Biochemist: The target is a LysR family transcriptional regulator from Pseudomonadota: MDRFLSIEAFVRVAETRSFAEAARQLGVTNSVVTHRVQQLERFIEAPLFHRSTRHVRLSEVGETYYKQCAEAVCMLTDLTAPMRG

The starting design is a 94-residue minibinder: PSARELVERAYRLMVEITRLKLAGETDVEGPAEALLRAMDELVEVVERRGMPRLERAADRLWDDVYFELSSPEGPEEILEEFREDAEEVLRLAQ

The predicted pose of the binder on its target:
Amino acid sequence: MDRFLSIEAFVRVAETRSFAEAARQLGVTNSVVTHRVQQLERFIEAPLFHRSTRHVRLSEVGETYYKQCAEAVCMLTDLTAPMRG
Amino acid sequence: PSARELVERAYRLMVEITRLKLAGETDVEGPAEALLRAMDELVEVVERRGMPRLERAADRLWDDVYFELSSPEGPEEILEEFREDAEEVLRLAQ
């Protein structure tokens, strides 16, 4: 499992609330996004999404994991901020 | 294949997967792969039409597929929502 690609797919689904929109934004098929999210769910042994009426929603574990992913992205952004010479 | 043919194929596969899960089958990978292929083809057909309402309806149909494949119990509720969403896709594709 490429952990970064799986986390990337998870974050994009969480933000768009749509597997199809996440796939379009990432430039891959819906099957690839679905596979990556499922691999991550198998790794953490918990579902990351639930359905509600007509919506994809984060599970309780999904909300916690998303916050951790957002914190990691923020930390990486700080480390990779554009540098001026 | 047409949007109708792909939706009907996907529905038959959804029914098959639900039935296998209710019968206690733990391995549905064959039909699941066929379902994902049919749905990827449907998305391509729908995107070529360039109709935003149709695209959003197909997106909802895809979400139903994801939840079916994520559910080990095979709740008939997901299948019913898929059927309703499939009818909307076909109505808009006319």
């Amino acid at each position: 499992m490429d952990r970064f690609l799986s986390i990337e797919a998870f974050v994009r689904v969480a933000e768009t609330r749509s597997f199809a929109e996440a796939a379009r934004q990432l430039g891959v098929t819906n099957s690839v996004v679905t596979h990556r999210v499922q691999q991550l769910e198998r790794f953490i042994e918990a579902p990351l999404f639930h359905r509600s009426t007509r919506h994809v929603r984060l599970s309780e574990v999904g909300e916690t994991y998303y916050k951790q992913c957002a914190e990691a992205v923020c930390m990486l952004t700080d480390l990779t901020a554009p540098m001026r010479g | 294949p047409s949007a109708r043919e792909l939706v009907e194929r996907a529905y038959r596969l959804m029914v098959e997967i639900t039935r296998l899960k209710l019968a206690g089958e733990t391995d549905v990978e064959g039909p699941a792969e066929a379902l994902l292929r049919a749905m990827d083809e449907l998305v391509e057909v729908v995107e070529r039409r360039g109709m935003p309402r149709l695209e959003r309806a197909a997106d909802r149909l895809w979400d139903d597929v994801y939840f079916e494949l994520s559910s080990p119990e095979g709740p008939e509720e997901i299948l019913e929502e898929f059927r309703e969403d499939a009818e909307e896709v076909l109505r808009l594709a006319q």

Where do they meet?

Structural biologist: Binder helix 3 lies across target Phe19, Thr34, Phe49 and Val56, a surface of helices and strands. Helix 2 meets target Ser31, and helix 4 faces target Arg51 and Arg54. All structures and binding changes here are computed, reflecting how a model rates each variant's interface, and none is measured.

Biochemist: What comes of the first step, p.Asp59Tyr with p.Ile78Trp in the binder?

Structural biologist: Predicted affinity is essentially unchanged, so the start remains the working design. Tyr59 keeps the contact with target Ala20 but gives up aspartate's salt bridge to Arg24. Trp78 rests against target Arg51 as isoleucine does, its extra bulk finding no new partner.

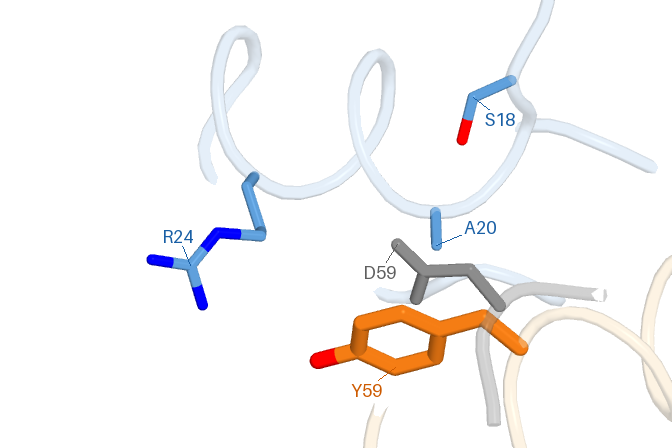
Binder p.Asp59Tyr, with the old side chain gray, the new one orange, and target Ser18, Ala20 and Arg24 blue. Each close-up shows one of several predicted models, with close polar atoms joined by dashes; the discussion ignores those that don't recur across predictions.

Biochemist: What about p.Phe67Leu?

Structural biologist: The modelled interface deteriorates. Phe67 nestles against target Phe49, His50, Arg51 and Val56, whereas the leucine variant cannot be placed reliably. Perhaps this strand surface needs a broad, flat ring.

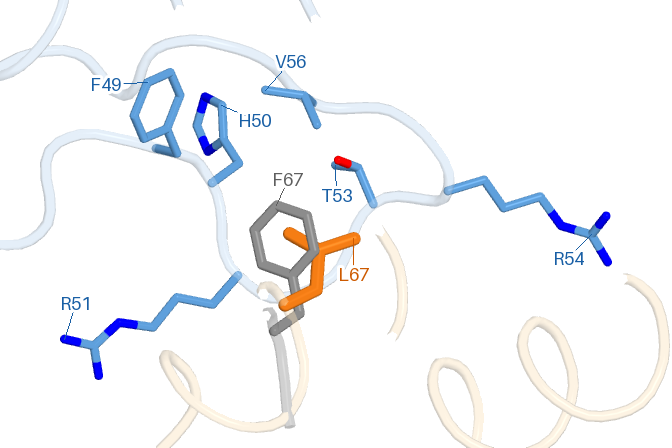
Binder p.Phe67Leu beside target Phe49, His50, Arg51 and Val56.

Biochemist: And p.Phe67Tyr with p.Ser70Thr?

Structural biologist: Predicted affinity falls sharply, and the binder's position becomes uncertain. Tyrosine adds a hydroxyl that may be costly to bury, while threonine puts a branched side chain where Ser70 grazes target Gln38 and Glu41. Either swap could be responsible.

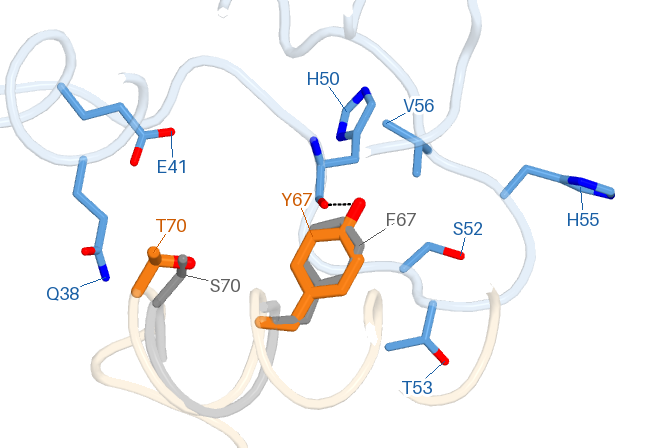
Binder p.Phe67Tyr and p.Ser70Thr near target Gln38, Glu41, His50 and Val56.

Biochemist: In helix 4, how do p.Glu84Pro and p.Asp85Glu fare?

Structural biologist: The calculation disfavors the pair and gives no dependable arrangement. In the working design, Glu84 brushes target Arg54 and Asp85 forms a salt bridge with it. Glutamate preserves that charge, so I suspect proline's disruption of the helix, though the swaps aren't separated.

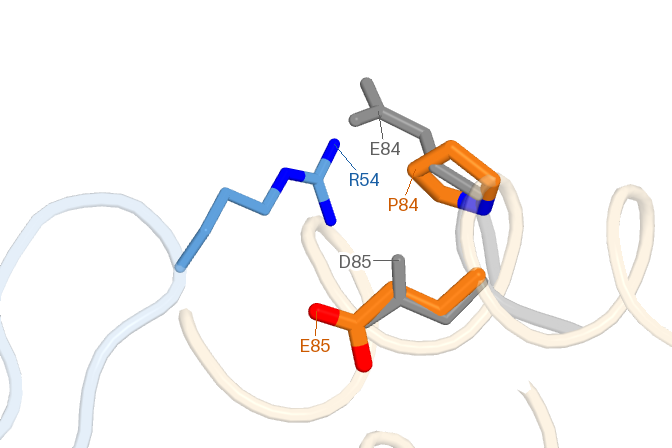
Binder p.Glu84Pro and p.Asp85Glu, overlaid on the earlier pose, with target Arg54.

Biochemist: What does p.Glu55Arg do in helix 3?

Structural biologist: Predicted affinity rises, and Arg55 joins the working design. Glu55 has no lasting target contact, and arginine only skims target Arg24, another positive residue. The contacts don't explain this gain.

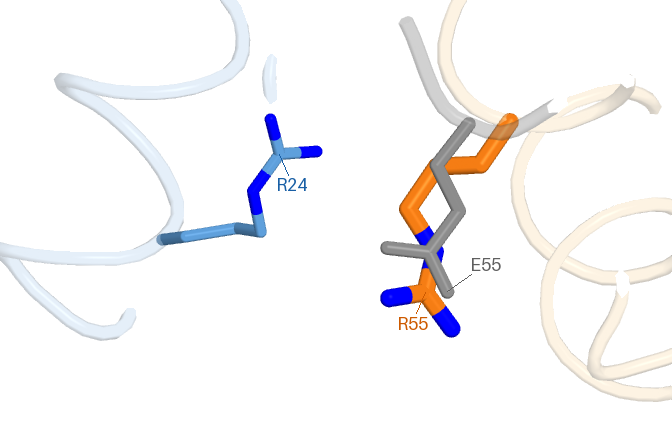
Binder p.Glu55Arg beside target Arg24.

Biochemist: And p.Asp40Gly in helix 2?

Structural biologist: The predicted effect is negative, so Asp40 stays. Glycine forfeits its hydrogen bonds to the backbone and side chain of target Ser31, and may also loosen the helix. Binder Leu36 leaves Ser31 too. New contacts elsewhere, including a hydrogen bond from binder Asp63 to the target's Phe19 backbone, apparently don't compensate.

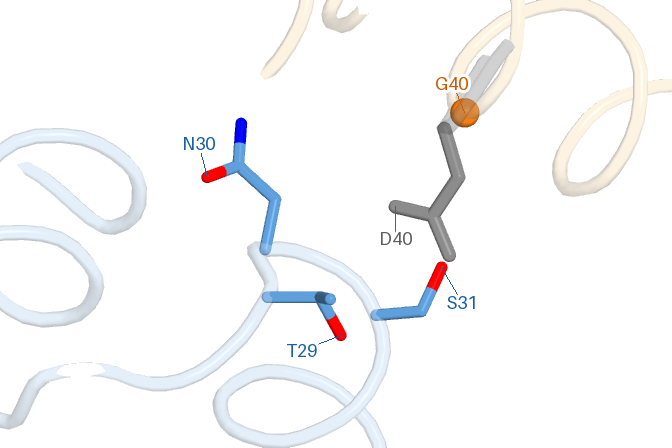
Binder p.Asp40Gly with target Thr29, Asn30 and Ser31.

Biochemist: What happens with p.Ser71Arg and p.Glu81Asp?

Structural biologist: The modelled interface improves, and both are carried forward. Ser71, in a loop, has no steady partner, but arginine reaches target Glu41 for a salt bridge and hydrogen-bonds to the Phe49 backbone. Asp81 retains glutamate's bridge to target Arg51 and adds one to Arg54. Either charge pairing could contribute, even as binder Leu36 slips off target Ser31.

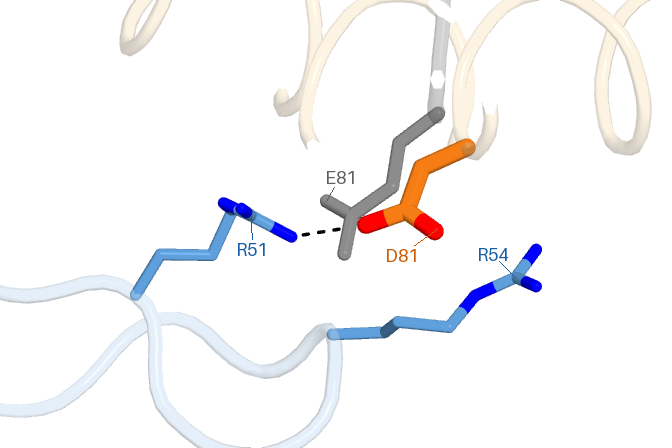
Binder p.Glu81Asp with target Arg51 and Arg54.

Biochemist: How about p.Trp62Phe?

Structural biologist: It is favored by the calculation and enters the working design. The smaller ring still lies against target Phe19 and Asn30, giving up the Ser31 contact and the hydrogen bond to Thr34. Meanwhile, binder Leu36 engages target Ser31, and binder Glu33 hydrogen-bonds to target His35. Less bulk may let helix 2 settle closer.

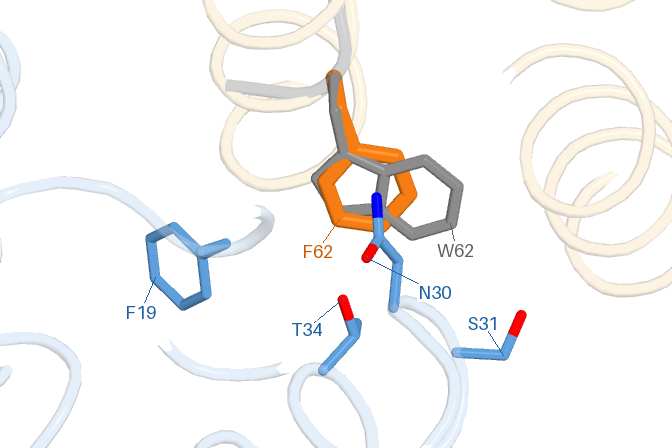
Binder p.Trp62Phe among target Phe19, Asn30, Ser31 and Thr34.

Biochemist: What follows from p.Asp63Phe with p.Asp81Glu?

Structural biologist: Predicted affinity falls steeply. Phe63 touches target Phe19, Thr53, His55 and Val56, but cannot make aspartate's hydrogen bond to the Phe19 backbone. Glu81 loses the bridges to target Arg51 and Arg54. Since earlier designs tolerate Glu81, the ring may be seating the binder badly, but this step doesn't isolate it.

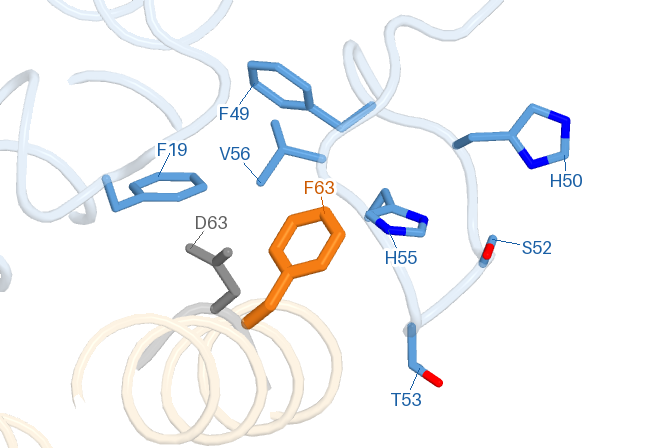
Binder p.Asp63Phe near target Phe19, Thr53, His55 and Val56.

Biochemist: And p.Asp63Tyr with p.Arg71Lys?

Structural biologist: The predicted effect is strongly negative. Tyr63 trades the bond to target Phe19 for backbone bonds at His50, His55 and Arg57. Lys71 merely grazes target Arg51, losing arginine's hold on Glu41 and Phe49, and binder Asp59 parts from target Ala20 and Arg24. Those losses may outweigh tyrosine's new bonds, with either swap to blame.

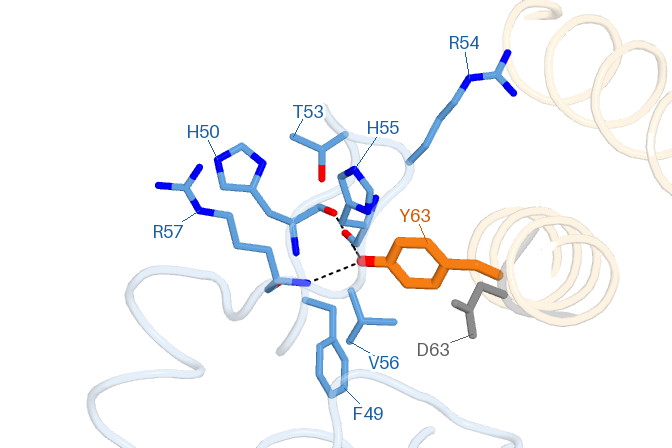
Binder p.Asp63Tyr near target His50, Arg54, His55, Val56 and Arg57.

Biochemist: What does p.Asp81Ala do alone?

Structural biologist: The predicted effect is about neutral, and the working design keeps Asp81. Alanine drops the salt bridges to target Arg51 and Arg54, leaving only a faint touch on Arg51. Those bridges therefore seem dispensable here, and their loss alone is unlikely to explain the result with Phe63.

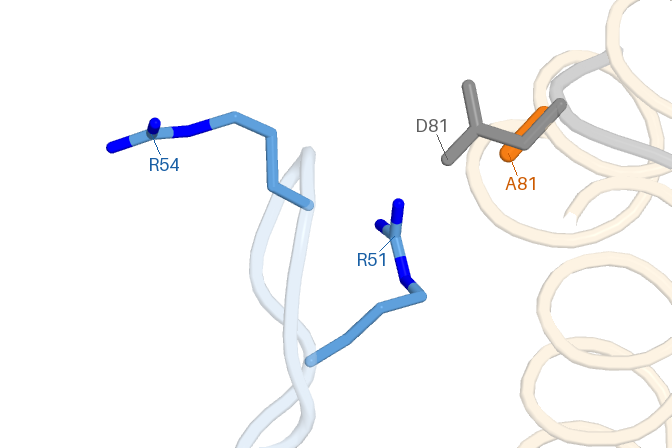
Binder p.Asp81Ala beside target Arg51 and Arg54.

Biochemist: What about p.Arg55Glu, p.Phe62Ser and p.Phe67Glu together?

Structural biologist: The modelled interface deteriorates badly, with no trustworthy placement. Glu55 might suit target Arg24 electrostatically, but it undoes an earlier gain. The other swaps strip away the rings covering target Phe19 and the Phe49 patch. Lost hydrophobic packing is a plausible cause, though each swap's share is unknown.

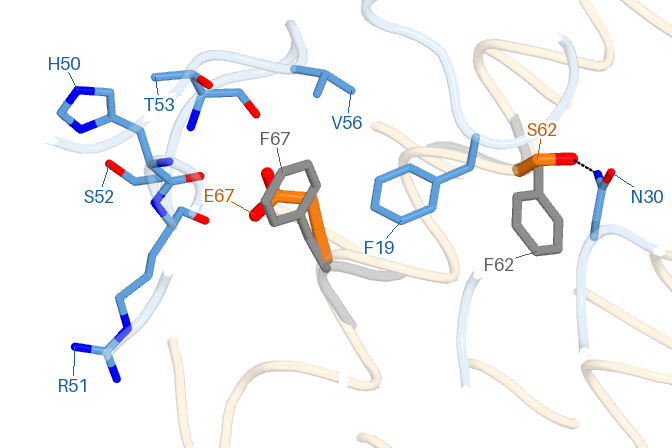
Binder p.Phe62Ser and p.Phe67Glu with target Phe19, Asn30, His50, Arg51 and Val56.

Biochemist: How do p.Ile78Tyr, p.Glu84Pro and p.Asp85Glu turn out?

Structural biologist: They are heavily disfavored by the calculation. The binder shifts, with Tyr78 lying on target Arg54 where Ile78 meets Arg51. Positions 84 and 85 lose their salt bridges to Arg54, and helix 2 loses contacts with target Ser31 and His35. Proline may again distort helix 4, but it never appears alone.

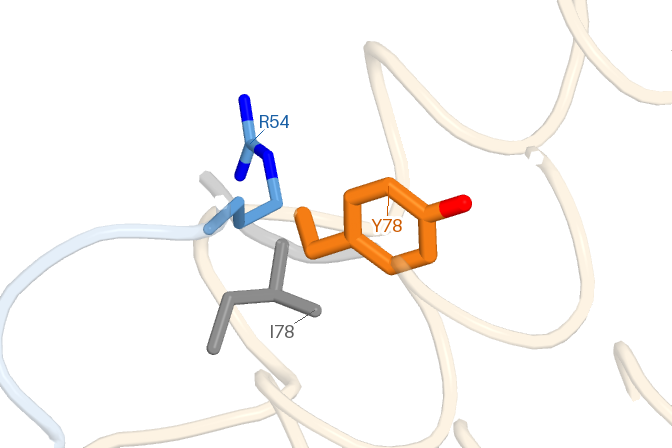
Binder p.Ile78Tyr with target Arg54, the old binder overlaid on the new pose.

Biochemist: What comes of p.Leu36Ala, p.Asp63Trp and p.Asp85Tyr?

Structural biologist: Predicted affinity rises, and all three enter the working design. Trp63 spreads over target Val13, Arg17, Phe19, Phe49 and Val56, and hydrogen-bonds to the backbone of Arg17 instead of Phe19. Ala36 and Tyr85 retain only glancing contact with target Ser31 and Arg54, respectively. Binder Asp59 leaves target Ala20 and bonds to Ser18, while binder Phe62 gains contact with Ala20.

Tryptophan looks the likeliest contributor, since its indole combines a broad nonpolar face with a hydrogen-bond donor and reaches Val13 and Arg17, which neither Phe63 nor Tyr63 does. With three simultaneous swaps, that remains an inference.

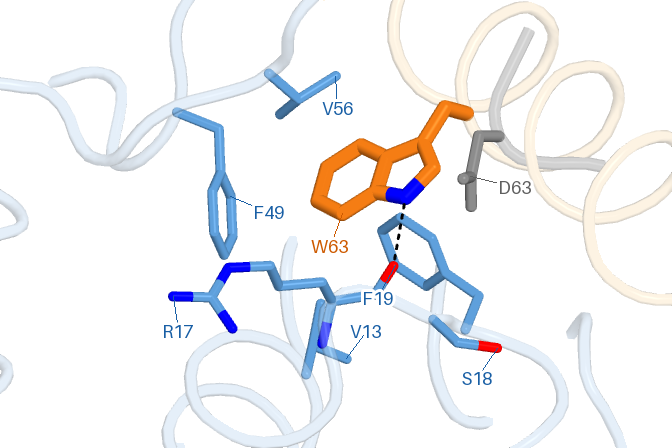
Binder p.Asp63Trp among target Val13, Arg17, Phe19, Phe49 and Val56.

Biochemist: And p.Asp40Arg, p.Asp59Lys and p.Ser70Lys?

Structural biologist: There is a large fall in predicted affinity, and no convincing bound arrangement. In the working design, Asp40 hydrogen-bonds to target Asn30 and Ser31, Asp59 to target Ser18, and Ser70 to target Gln38. Long, positive side chains probably fit these close polar contacts poorly, especially on an arginine-rich target.

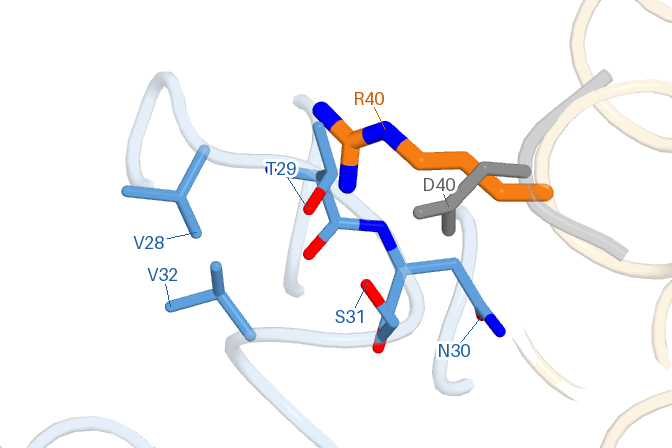
Binder p.Asp40Arg, overlaid on the earlier pose, near target Thr29, Asn30 and Ser31.

Biochemist: What does p.Asp59Thr do?

Structural biologist: The calculation strongly disfavors it and cannot place the binder with confidence. Threonine may fail to reproduce aspartate's hydrogen bond to target Ser18, and its branching suits helices less well. Tyrosine is tolerated here in the first step, before that bond appears, so the requirement seems to depend on the surrounding design.

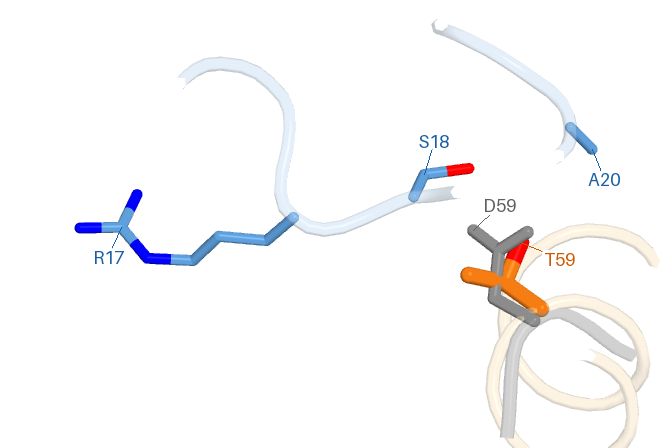
Binder p.Asp59Thr, overlaid on the earlier pose, with target Arg17, Ser18 and Ala20.

Biochemist: And p.Asp40Asn?

Structural biologist: The modelled interface deteriorates severely, leaving the pose in doubt. Asp40 bonds to the backbone of target Asn30 and Ser31 and to the Ser31 hydroxyl. Asparagine is similar in size, but removes the charge and replaces an accepting oxygen with a donor group. Together with the glycine result, this suggests that the start of this target helix prefers a carboxylate.

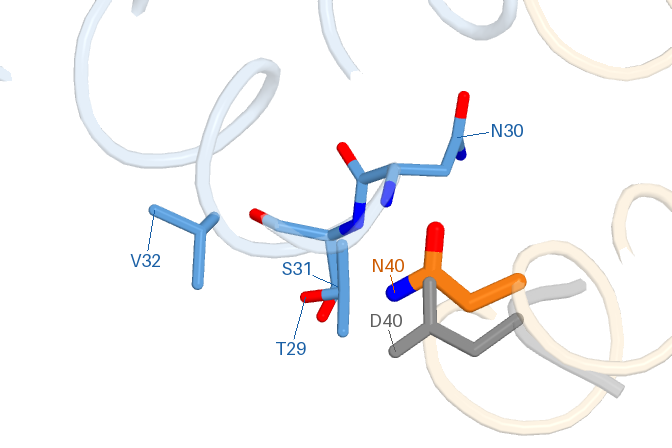
Binder p.Asp40Asn, overlaid on the earlier pose, beside target Thr29, Asn30, Ser31 and Val32.

Biochemist: Which design comes out best overall?

Structural biologist: The one carrying p.Leu36Ala, p.Glu55Arg, p.Trp62Phe, p.Asp63Trp, p.Ser71Arg, p.Glu81Asp and p.Asp85Tyr. Its interface is confidently modelled, and its predicted affinity is far above the start's. Its sequence is: PSARELVERAYRLMVEITRLKLAGETDVEGPAEALARAMDELVEVVERRGMPRLRRAADRLFWDVYFELSRPEGPEEILEDFREYAEEVLRLAQ

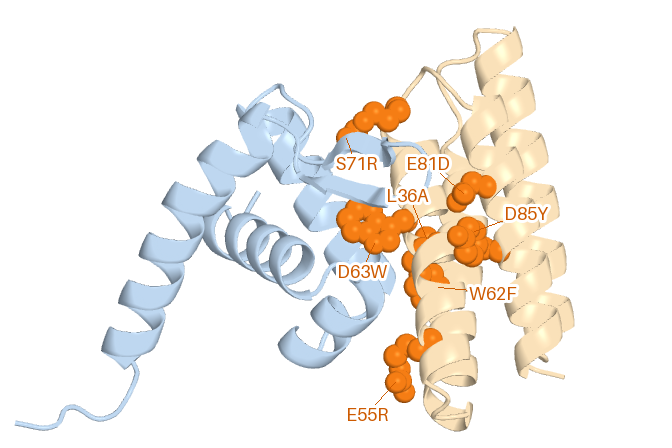
The whole final complex, with the target pale blue, the binder pale orange, and side chains that differ from the start as orange spheres.

Biochemist: So what does this target want from a binder?

Structural biologist: The predictions favor an aromatic face on helix 3. Binder Trp63 covers the hydrophobic patch around target Phe19, Phe67 lies on the strands, and phenylalanine beats tryptophan at 62. Binder Tyr66 also packs broadly and bonds to target Glu41, though no swap tests it.

Around that core, they favor specific polar partners: binder Asp40 for target Asn30 and Ser31, Asp59 for target Ser18, and probably Arg71 for target Glu41 and the Phe49 backbone. Acids on helix 4 complement target Arg51 and Arg54, although the one at 81 appears optional. Binder Arg55 helps for no evident reason.

They disfavor removing the carboxylate at 40, threonine at 59 and leucine at 67. Combinations that make the aromatic core polar, put proline in helix 4, or bring long positive side chains to 40, 59 and 70 also fare poorly in the calculation.